# Mutating a helical minibinder against a TetR family regulator

A phenylalanine sits on one helix of our target, a TetR family transcriptional regulator from Corynebacterium hindlerae, and both helices of a 74-residue minibinder gather around its ring.

The target sequence: MTNGTSRTGPKPRFAEQDAVNVALELGLTNFTLGAVADRLGVRSSALYRIIASRDHLVELCVKHVATNWPFKQTATTWQTNLTIGVNALWEIMDTYEGLDQTMLTSATSSIAFQKHHREFKDRLNGTGFPCDDATADLLIEFVFGSVIASHCQVAAVRAAHKLHNGSDPDQHWLARGYVDEKVAFFINAIEQGLSVLPFNGSDMEPENDV

The starting binder: GRRRRRLRRLERELARLWFERNRVFNYALFLKRKADDDDDDIRREYDDALEEVFKIFAAIRKVRRRIRRILAEE

This is the structural model for those sequences.
Amino acid sequence: MTNGTSRTGPKPRFAEQDAVNVALELGLTNFTLGAVADRLGVRSSALYRIIASRDHLVELCVKHVATNWPFKQTATTWQTNLTIGVNALWEIMDTYEGLDQTMLTSATSSIAFQKHHREFKDRLNGTGFPCDDATADLLIEFVFGSVIASHCQVAAVRAAHKLHNGSDPDQHWLARGYVDEKVAFFINAIEQGLSVLPFNGSDMEPENDV
Amino acid sequence: GRRRRRLRRLERELARLWFERNRVFNYALFLKRKADDDDDDIRREYDDALEEVFKIFAAIRKVRRRIRRILAEE
Repeated sequence: MTNGTSRTGPKPRFAEQDAVNVALELGLTNFTLGAVADRLGVRSSALYRIIASRDHLVELCVKHVATNWPFKQTATTWQTNLTIGVNALWEIMDTYEGLDQTMLTSATSSIAFQKHHREFKDRLNGTGFPCDDATADLLIEFVFGSVIASHCQVAAVRAAHKLHNGSDPDQHWLARGYVDEKVAFFINAIEQGLSVLPFNGSDMEPENDV
Repeated sequence: GRRRRRLRRLERELARLWFERNRVFNYALFLKRKADDDDDDIRREYDDALEEVFKIFAAIRKVRRRIRRILAEE
């Protein structure tokens, strides 16, 4: 739909979504607000009227990724659903440069993905996941944190490899950095009844925080 | 401001802990494959590494709780 209707002031030069798209293209850990403004063809002052800070734009980018999550595949067993979730997470981090580092550390990114966490847990529970709710949250946090951290390390190794004459690193670091082994470890531990894990109960229990 | 500096400090610590946990976990999985060689020293080292993985995870969860409390102060 065109905005062919009359206007009382200057035409908008860009929308918030345009800044998000540019930041995602430049990389979440690489962009500066100046670079975004340059790419949009606007002065930095125009960008600041809509984007309050670099952190604000990062938050908008993460929200965009969470809202437009493209992966809909499901299976009939929790083991396969866990693997599907891990693969989806890996693929989205491959798609958006710097998302891995952002997801690992940013408090606002965890808020943006709360719905995905809950839906994933519901999917596991609906397909035979044998853990109670608190344990399921703990294990999902553990597994996905491991996957995100592995992606960060693989990305760093790939970047270093490109810069230093193309020497072949360990195939695990070029592929997925032991992610498949980590997932297999947890599937086996859960199937054996979790008693094989060295849980320190008091340290692992949720706190009643307000 | 001061709140923002506290958050950034905690976020840097969180990243350090996740990377350290990941490194120790990779090492534990490497040792797990070798523990089938019936070497008591390798088995003991695997158990120690795995225990450390879960201790670091507990530390990560504590840092995340502190970050949440700071965000809730608004």

That phenylalanine is the target's F142, met by binder residues R21 and F25 from helix 1 and V53, F54 and F57 from helix 2. All structures and binding changes here are computed predictions, not observations. Each mutant is built on, and compared with, the best design so far, called the template.

## A15L

If A15L is made, binding is likely to be comparable. On helix 1, alanine only grazes target T105, while leucine rests against both L104 and T105. Binder F19 loses its contact with target L104, perhaps cancelling the gain. The starting design remains the template.

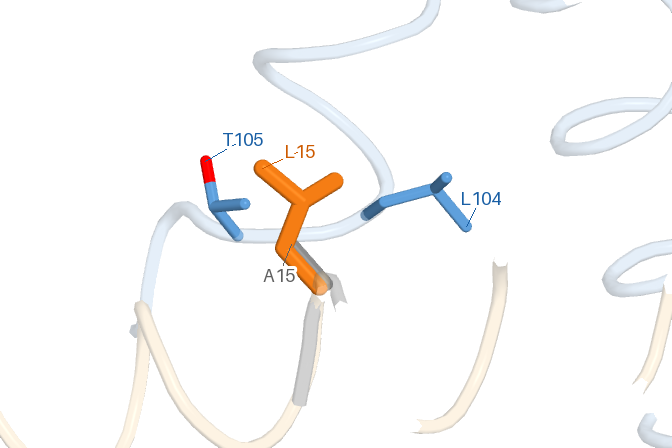
A15L beside target L104 and T105, with the old side chain gray, the new one orange and target residues blue. Dashes in these pictures mark polar contacts in a single prediction; the text follows the consensus of the predictions, so the two can differ.

## E11D, L14F and R61Y

Introduced together, E11D, L14F and R61Y lower the predicted affinity. On helix 1, D11 gains a hydrogen bond to the backbone of target A107, and F14 trades target T105 for L104. On helix 2, Y61 loses arginine's salt bridge to target E141. No single mutation can be blamed, and none is kept.

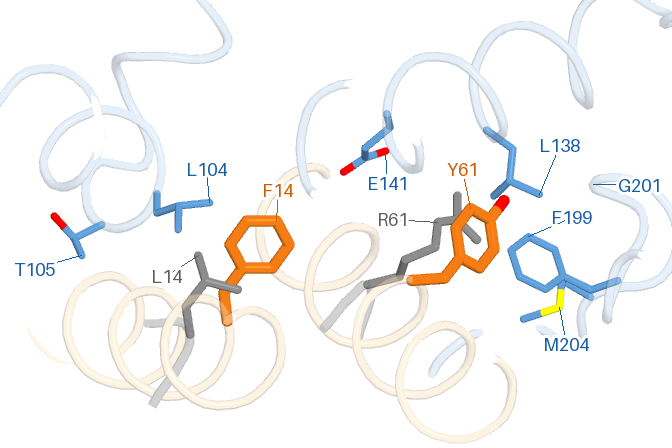
R61Y and L14F, with target residues including L104, T105, L138 and E141.

## R4Y, F25V and A72F

Modeling suggests that with R4Y, F25V and A72F the binder loses much of its affinity, and it cannot be placed reliably. Binder R4 and A72 had little or no target contact, whereas F25 nestled among target F142, K182, F185 and F186. Valine may be too small for that aromatic patch, though it is not tested alone.

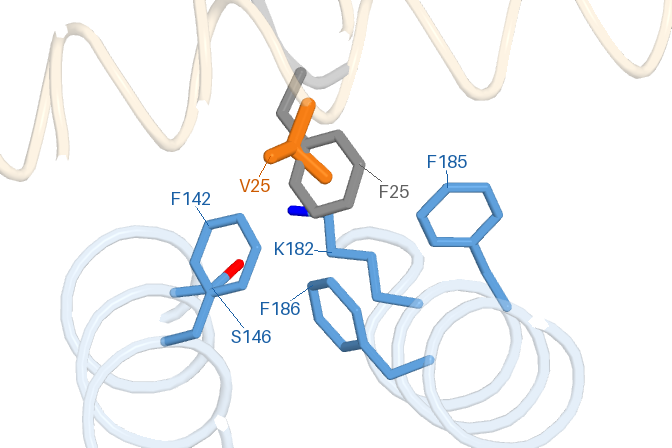
F25V among target F142, K182, F185 and F186.

## L29R, F54L and F57V

The L29R, F54L and F57V mutant is predicted to engage the target far less strongly than the template, with no trustworthy bound structure. Binder L29 lay against target K182 and F185, and both phenylalanines touched target F142. Placing a positive charge near a lysine and shrinking the hydrophobic side chains could each hurt.

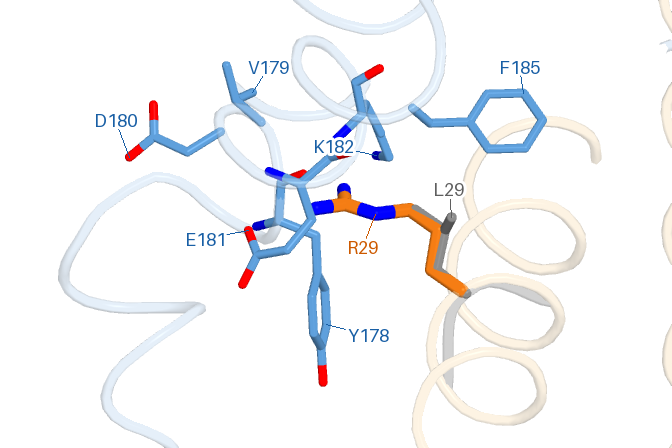
L29R, overlaid on the template's pose, near target Y178, E181, K182 and F185.

## R33V

If R33V were made, binding would probably be severely compromised. This helix 1 arginine only brushes target Y178, and valine makes no lasting contact. Elsewhere, binder R21 loses its hydrogen bonds to target F142 and S146, but the contacts do not readily explain so large a drop.

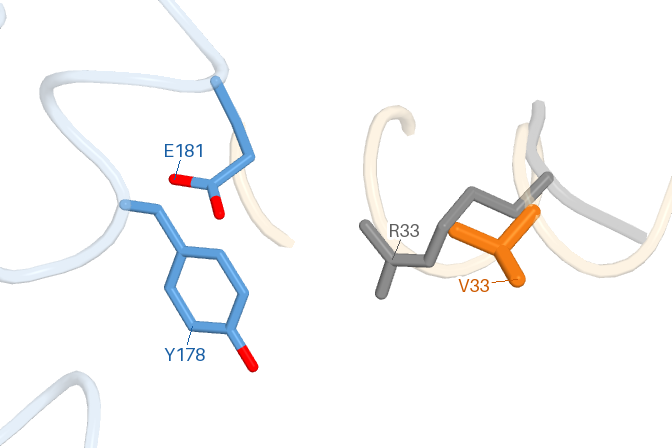
R33V near target Y178 and E181.

## A58V

For A58V, modeled binding is on par with the template's. Alanine and valine both touch target D203 from helix 2, and extra hydrophobic bulk seems to offer little to an acidic loop residue. Alanine stays.

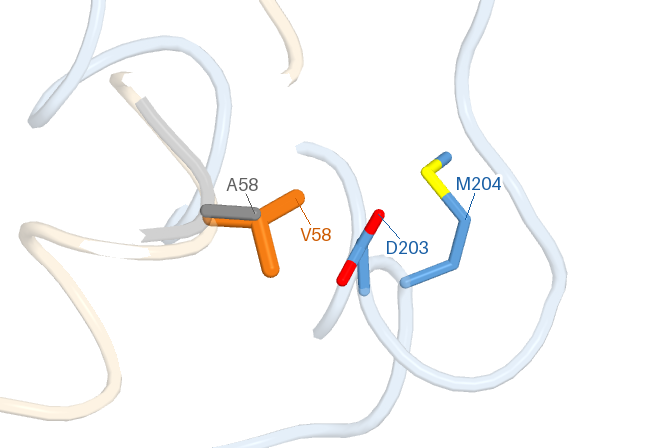
A58V beside target D203 and M204.

## E11L, L14F and F57M

If E11L, L14F and F57M are made, binding is likely to be far poorer. Binder positions 11 and 14 both leave target T105. M57 still touches target F142 but trades L138, E141 and M204 for P198 and F199, while binder F54 loses target F142. A flexible chain may replace the ring poorly, though the mutations cannot be separated.

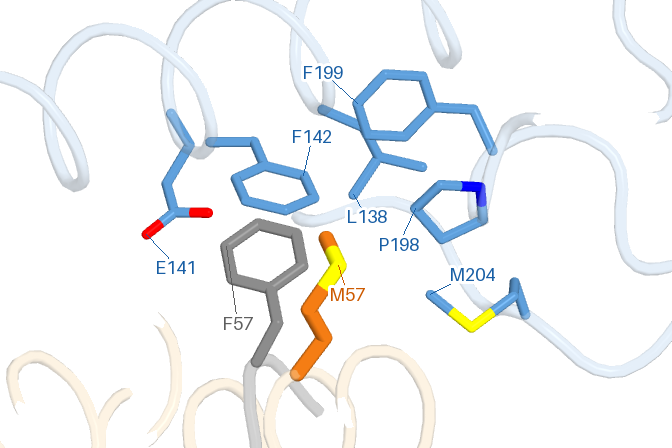
F57M with target L138, E141, F142, P198 and F199.

## L50K

On its own, L50K sharply reduces the predicted affinity. This helix 2 leucine sits against target F185 and P198, and lysine holds neither. The likely lesson is that this nonpolar patch needs a nonpolar partner, since burying a charge is costly.

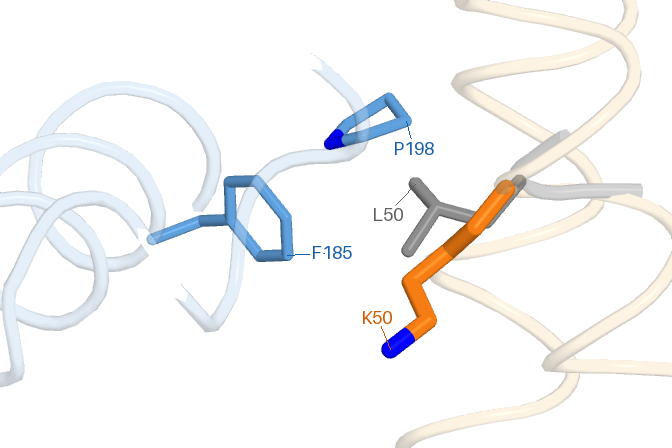
L50K beside target F185 and P198.

## F25M, L50M and K55V

Modeling suggests that with F25M, L50M and K55V the binder loses a great deal of affinity, and its placement becomes uncertain. Binder K55 had no stable contact, but F25 and L50 both met target F185. If their replacement is responsible, shape matters there as well as hydrophobicity.

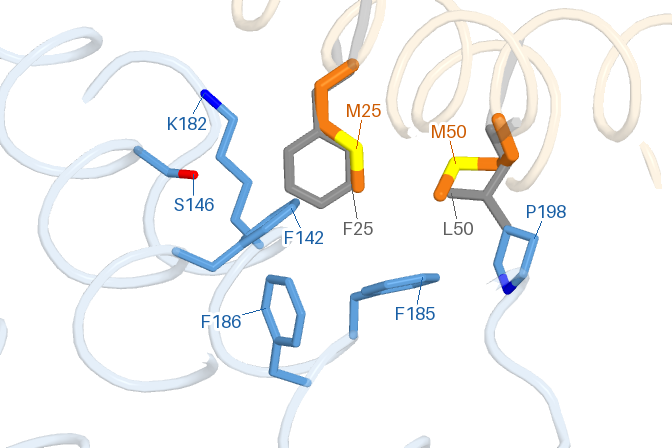
F25M and L50M, overlaid on the template's pose, with target F142, F185, F186 and P198.

## R4D

The R4D mutant is expected to engage the target about as strongly as the template. Near the start of helix 1, arginine only skims target D55, and aspartate finds no partner. The position seems too peripheral for charge reversal to matter, and R4 stays.

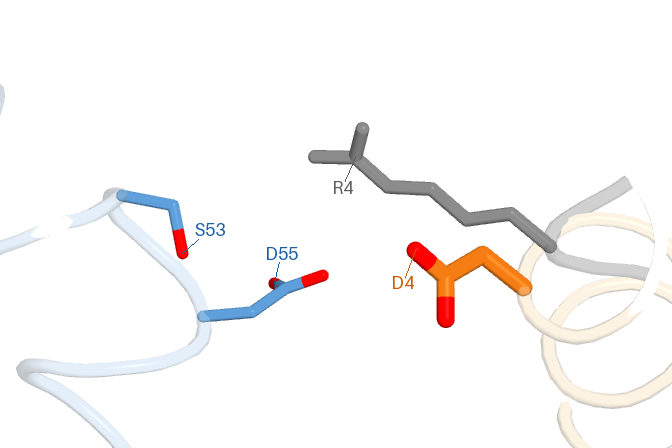
R4D near target S53 and D55.

## R61M

If R61M were made, binding would probably be little changed. Methionine gives up the salt bridge to target E141 and the hydrogen bond to M204's backbone, yet still lies along L138 and E141. The charge appears dispensable, but without a gain the template keeps R61.

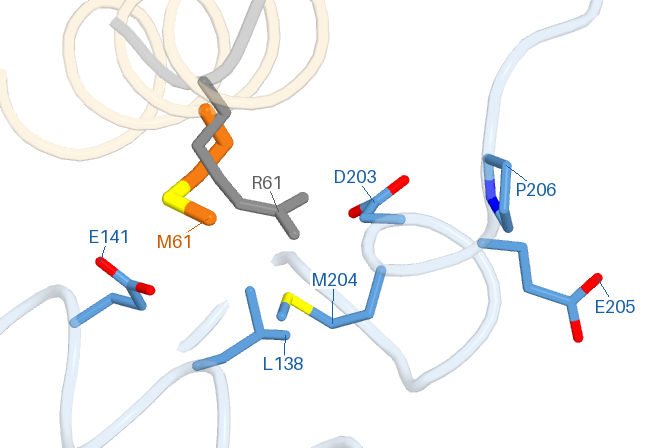
R61M with target L138, E141 and M204.

## R8Y, Y46L and F57Y

For R8Y, Y46L and F57Y together, computed binding is weaker than the template's. Binder position 8 loses its salt bridge to target D55, and position 46 its faint contact with target F185. Y57 adds hydrogen bonds to target E141 and the L138 backbone, but these do not rescue the combination.

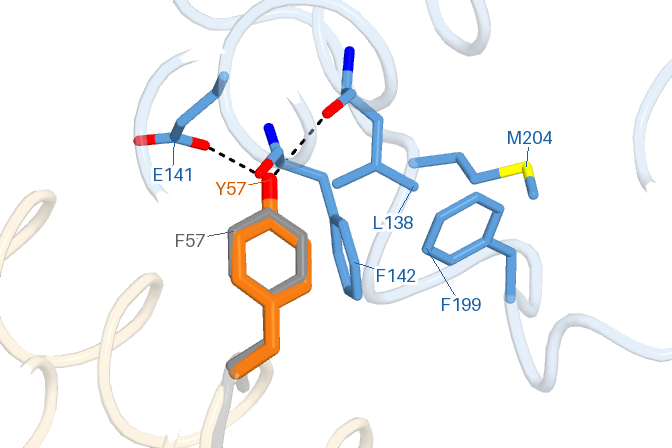
F57Y among target L138, E141 and F142.

## L29F, R33S and R61A

If L29F, R33S and R61A are made, binding is likely to be comparable. F29 keeps target K182 and F185 and adds Y178 and E181, while binder S33 and A61 make no lasting contact. Gains may offset losses. Unlike R33V, this mutant tolerates losing both binder R33 and the R21 hydrogen bonds, so neither seems essential. The template is unchanged.

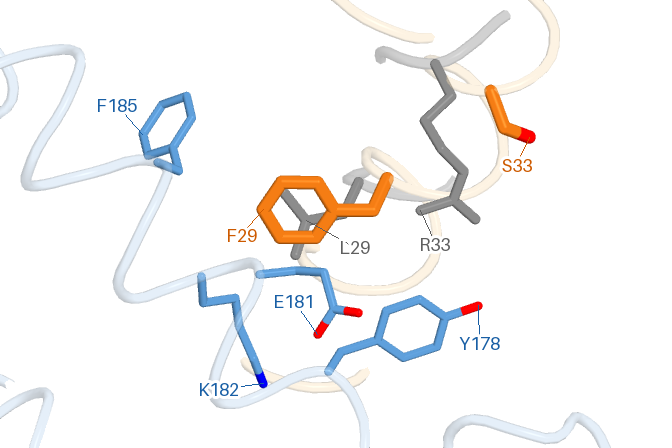
L29F and R33S with target Y178, E181, K182 and F185.

## R65K

Introduced into helix 2, R65K roughly conserves the predicted affinity. Arginine's salt bridge to target E207 gives way to a glancing contact with N208. That pairing near the target's acidic end apparently contributes little, and the mutation is not kept.

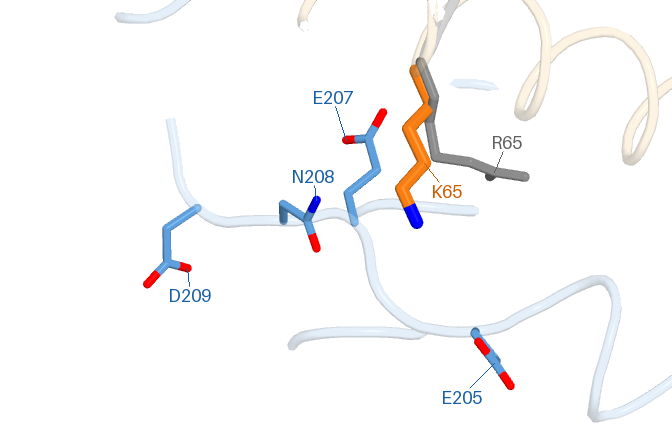
R65K near target E207 and N208.

## F19L, N22S and L29M

Modeling suggests that with F19L, N22S and L29M affinity falls steeply, leaving no dependable binding geometry. Binder N22 had hydrogen bonded to target S150, Q153 and K182, which serine may be too short to span. Binder F19, formerly against target L104, C152 and Q153, also shrinks, and L29M could contribute too.

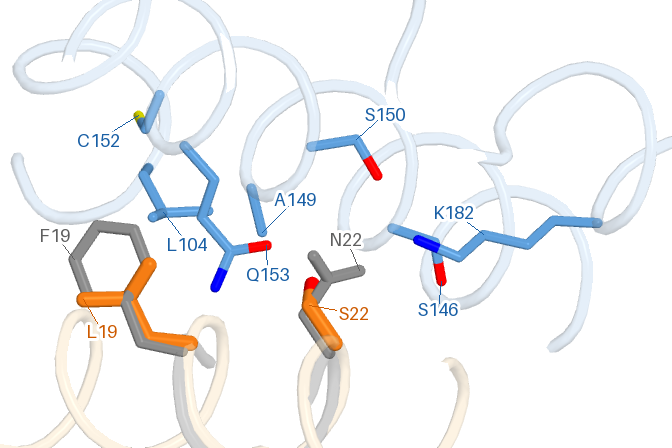
N22S and F19L, overlaid on the template's pose, with target L104, S150, Q153 and K182.

## R21K

The R21K mutant is predicted to engage the target more strongly than the template. Lysine keeps the contact with target F142 and the hydrogen bond to S146, but drops the bond to F142's backbone. Binder F19 also gains target A149. A slimmer side chain may fit this spot more comfortably. This mutant becomes the template.

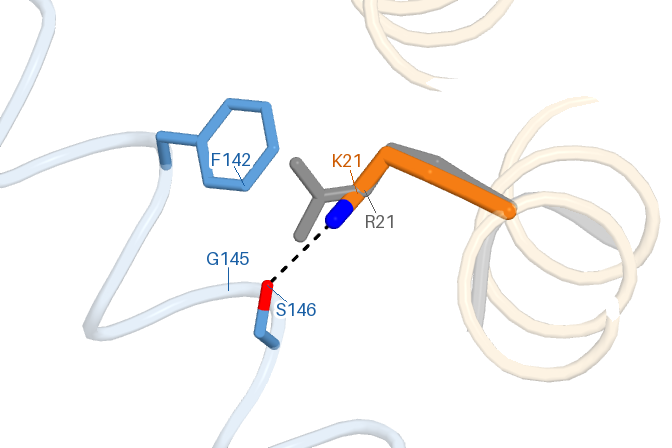
R21K beside target F142, G145 and S146.

## A15L, K21Q and F30Y

If A15L, K21Q and F30Y were made, binding would probably be improved. L15 reaches target Q101, L104 and T105. Q21 leaves target F142 but keeps the hydrogen bond to S146, and binder position 30 stays out of contact. Binder N26 gains a hydrogen bond to target Q153, while binder R8 loses its salt bridge.

A15L alone made little difference earlier, so the gain may depend on its companions, perhaps on removing a charge beside an aromatic ring. All three mutations enter the template.

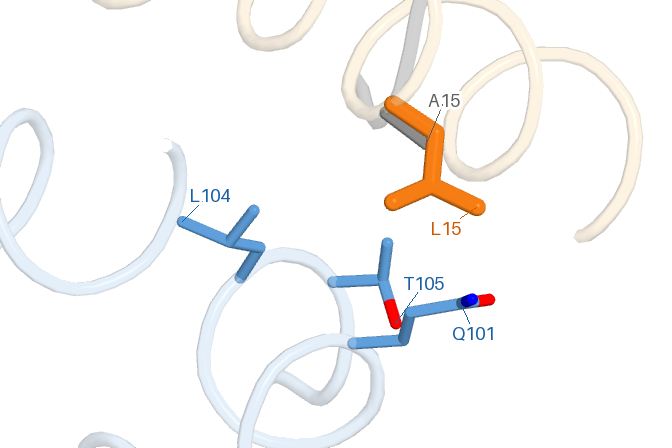
A15L with target Q101, L104 and T105.

## V24T

For V24T, predicted binding is on par with the template's. Neither valine nor the similarly sized threonine holds a target contact from this helix 1 position, which probably explains the tolerance. Valine stays.

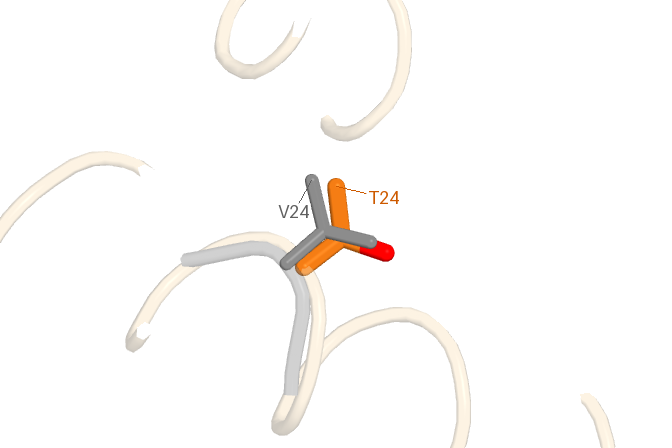
V24T, with no target residue close enough to draw.

## The final design

The best design carries A15L, R21Q and F30Y. It is predicted to bind far better than the start, and its interface is modeled with confidence.

Its sequence: GRRRRRLRRLERELLRLWFEQNRVFNYALYLKRKADDDDDDIRREYDDALEEVFKIFAAIRKVRRRIRRILAEE

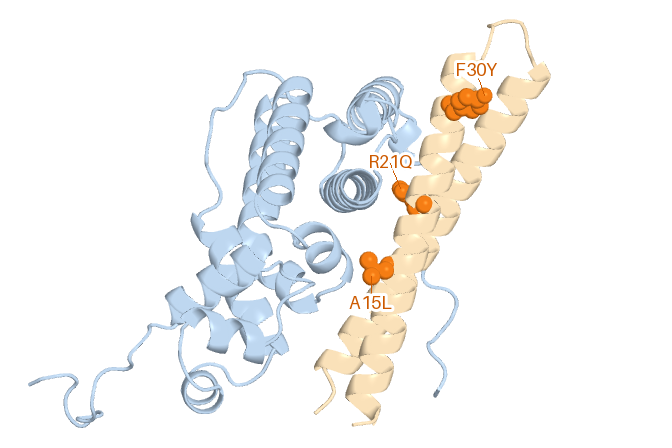
The final complex, with the target pale blue, the binder pale orange and side chains that differ from the start as orange spheres.

## What this target wants

The predictions favor a hydrophobic core over target F142, F185, F186 and P198: phenylalanines at binder positions 25, 54 and 57, and leucine at 50. Only L50 is tested alone, but every mutant that replaces one of those rings fares worse.

Beside that core, they favor neutral hydrogen-bonding side chains, with binder Q21, N22 and N26 facing target S146, Q153 and K182. At binder position 21, lysine outperforms arginine, and glutamine does better still in company with L15 and Y30. Binder L15, W18, F19 and L29 supply the surrounding nonpolar contacts.

Binder positions 4, 24, 58, 61 and 65 each tolerate a single mutation. The predictions argue against lysine at 50, valine at 33, and combinations that shrink the core rings or shorten N22.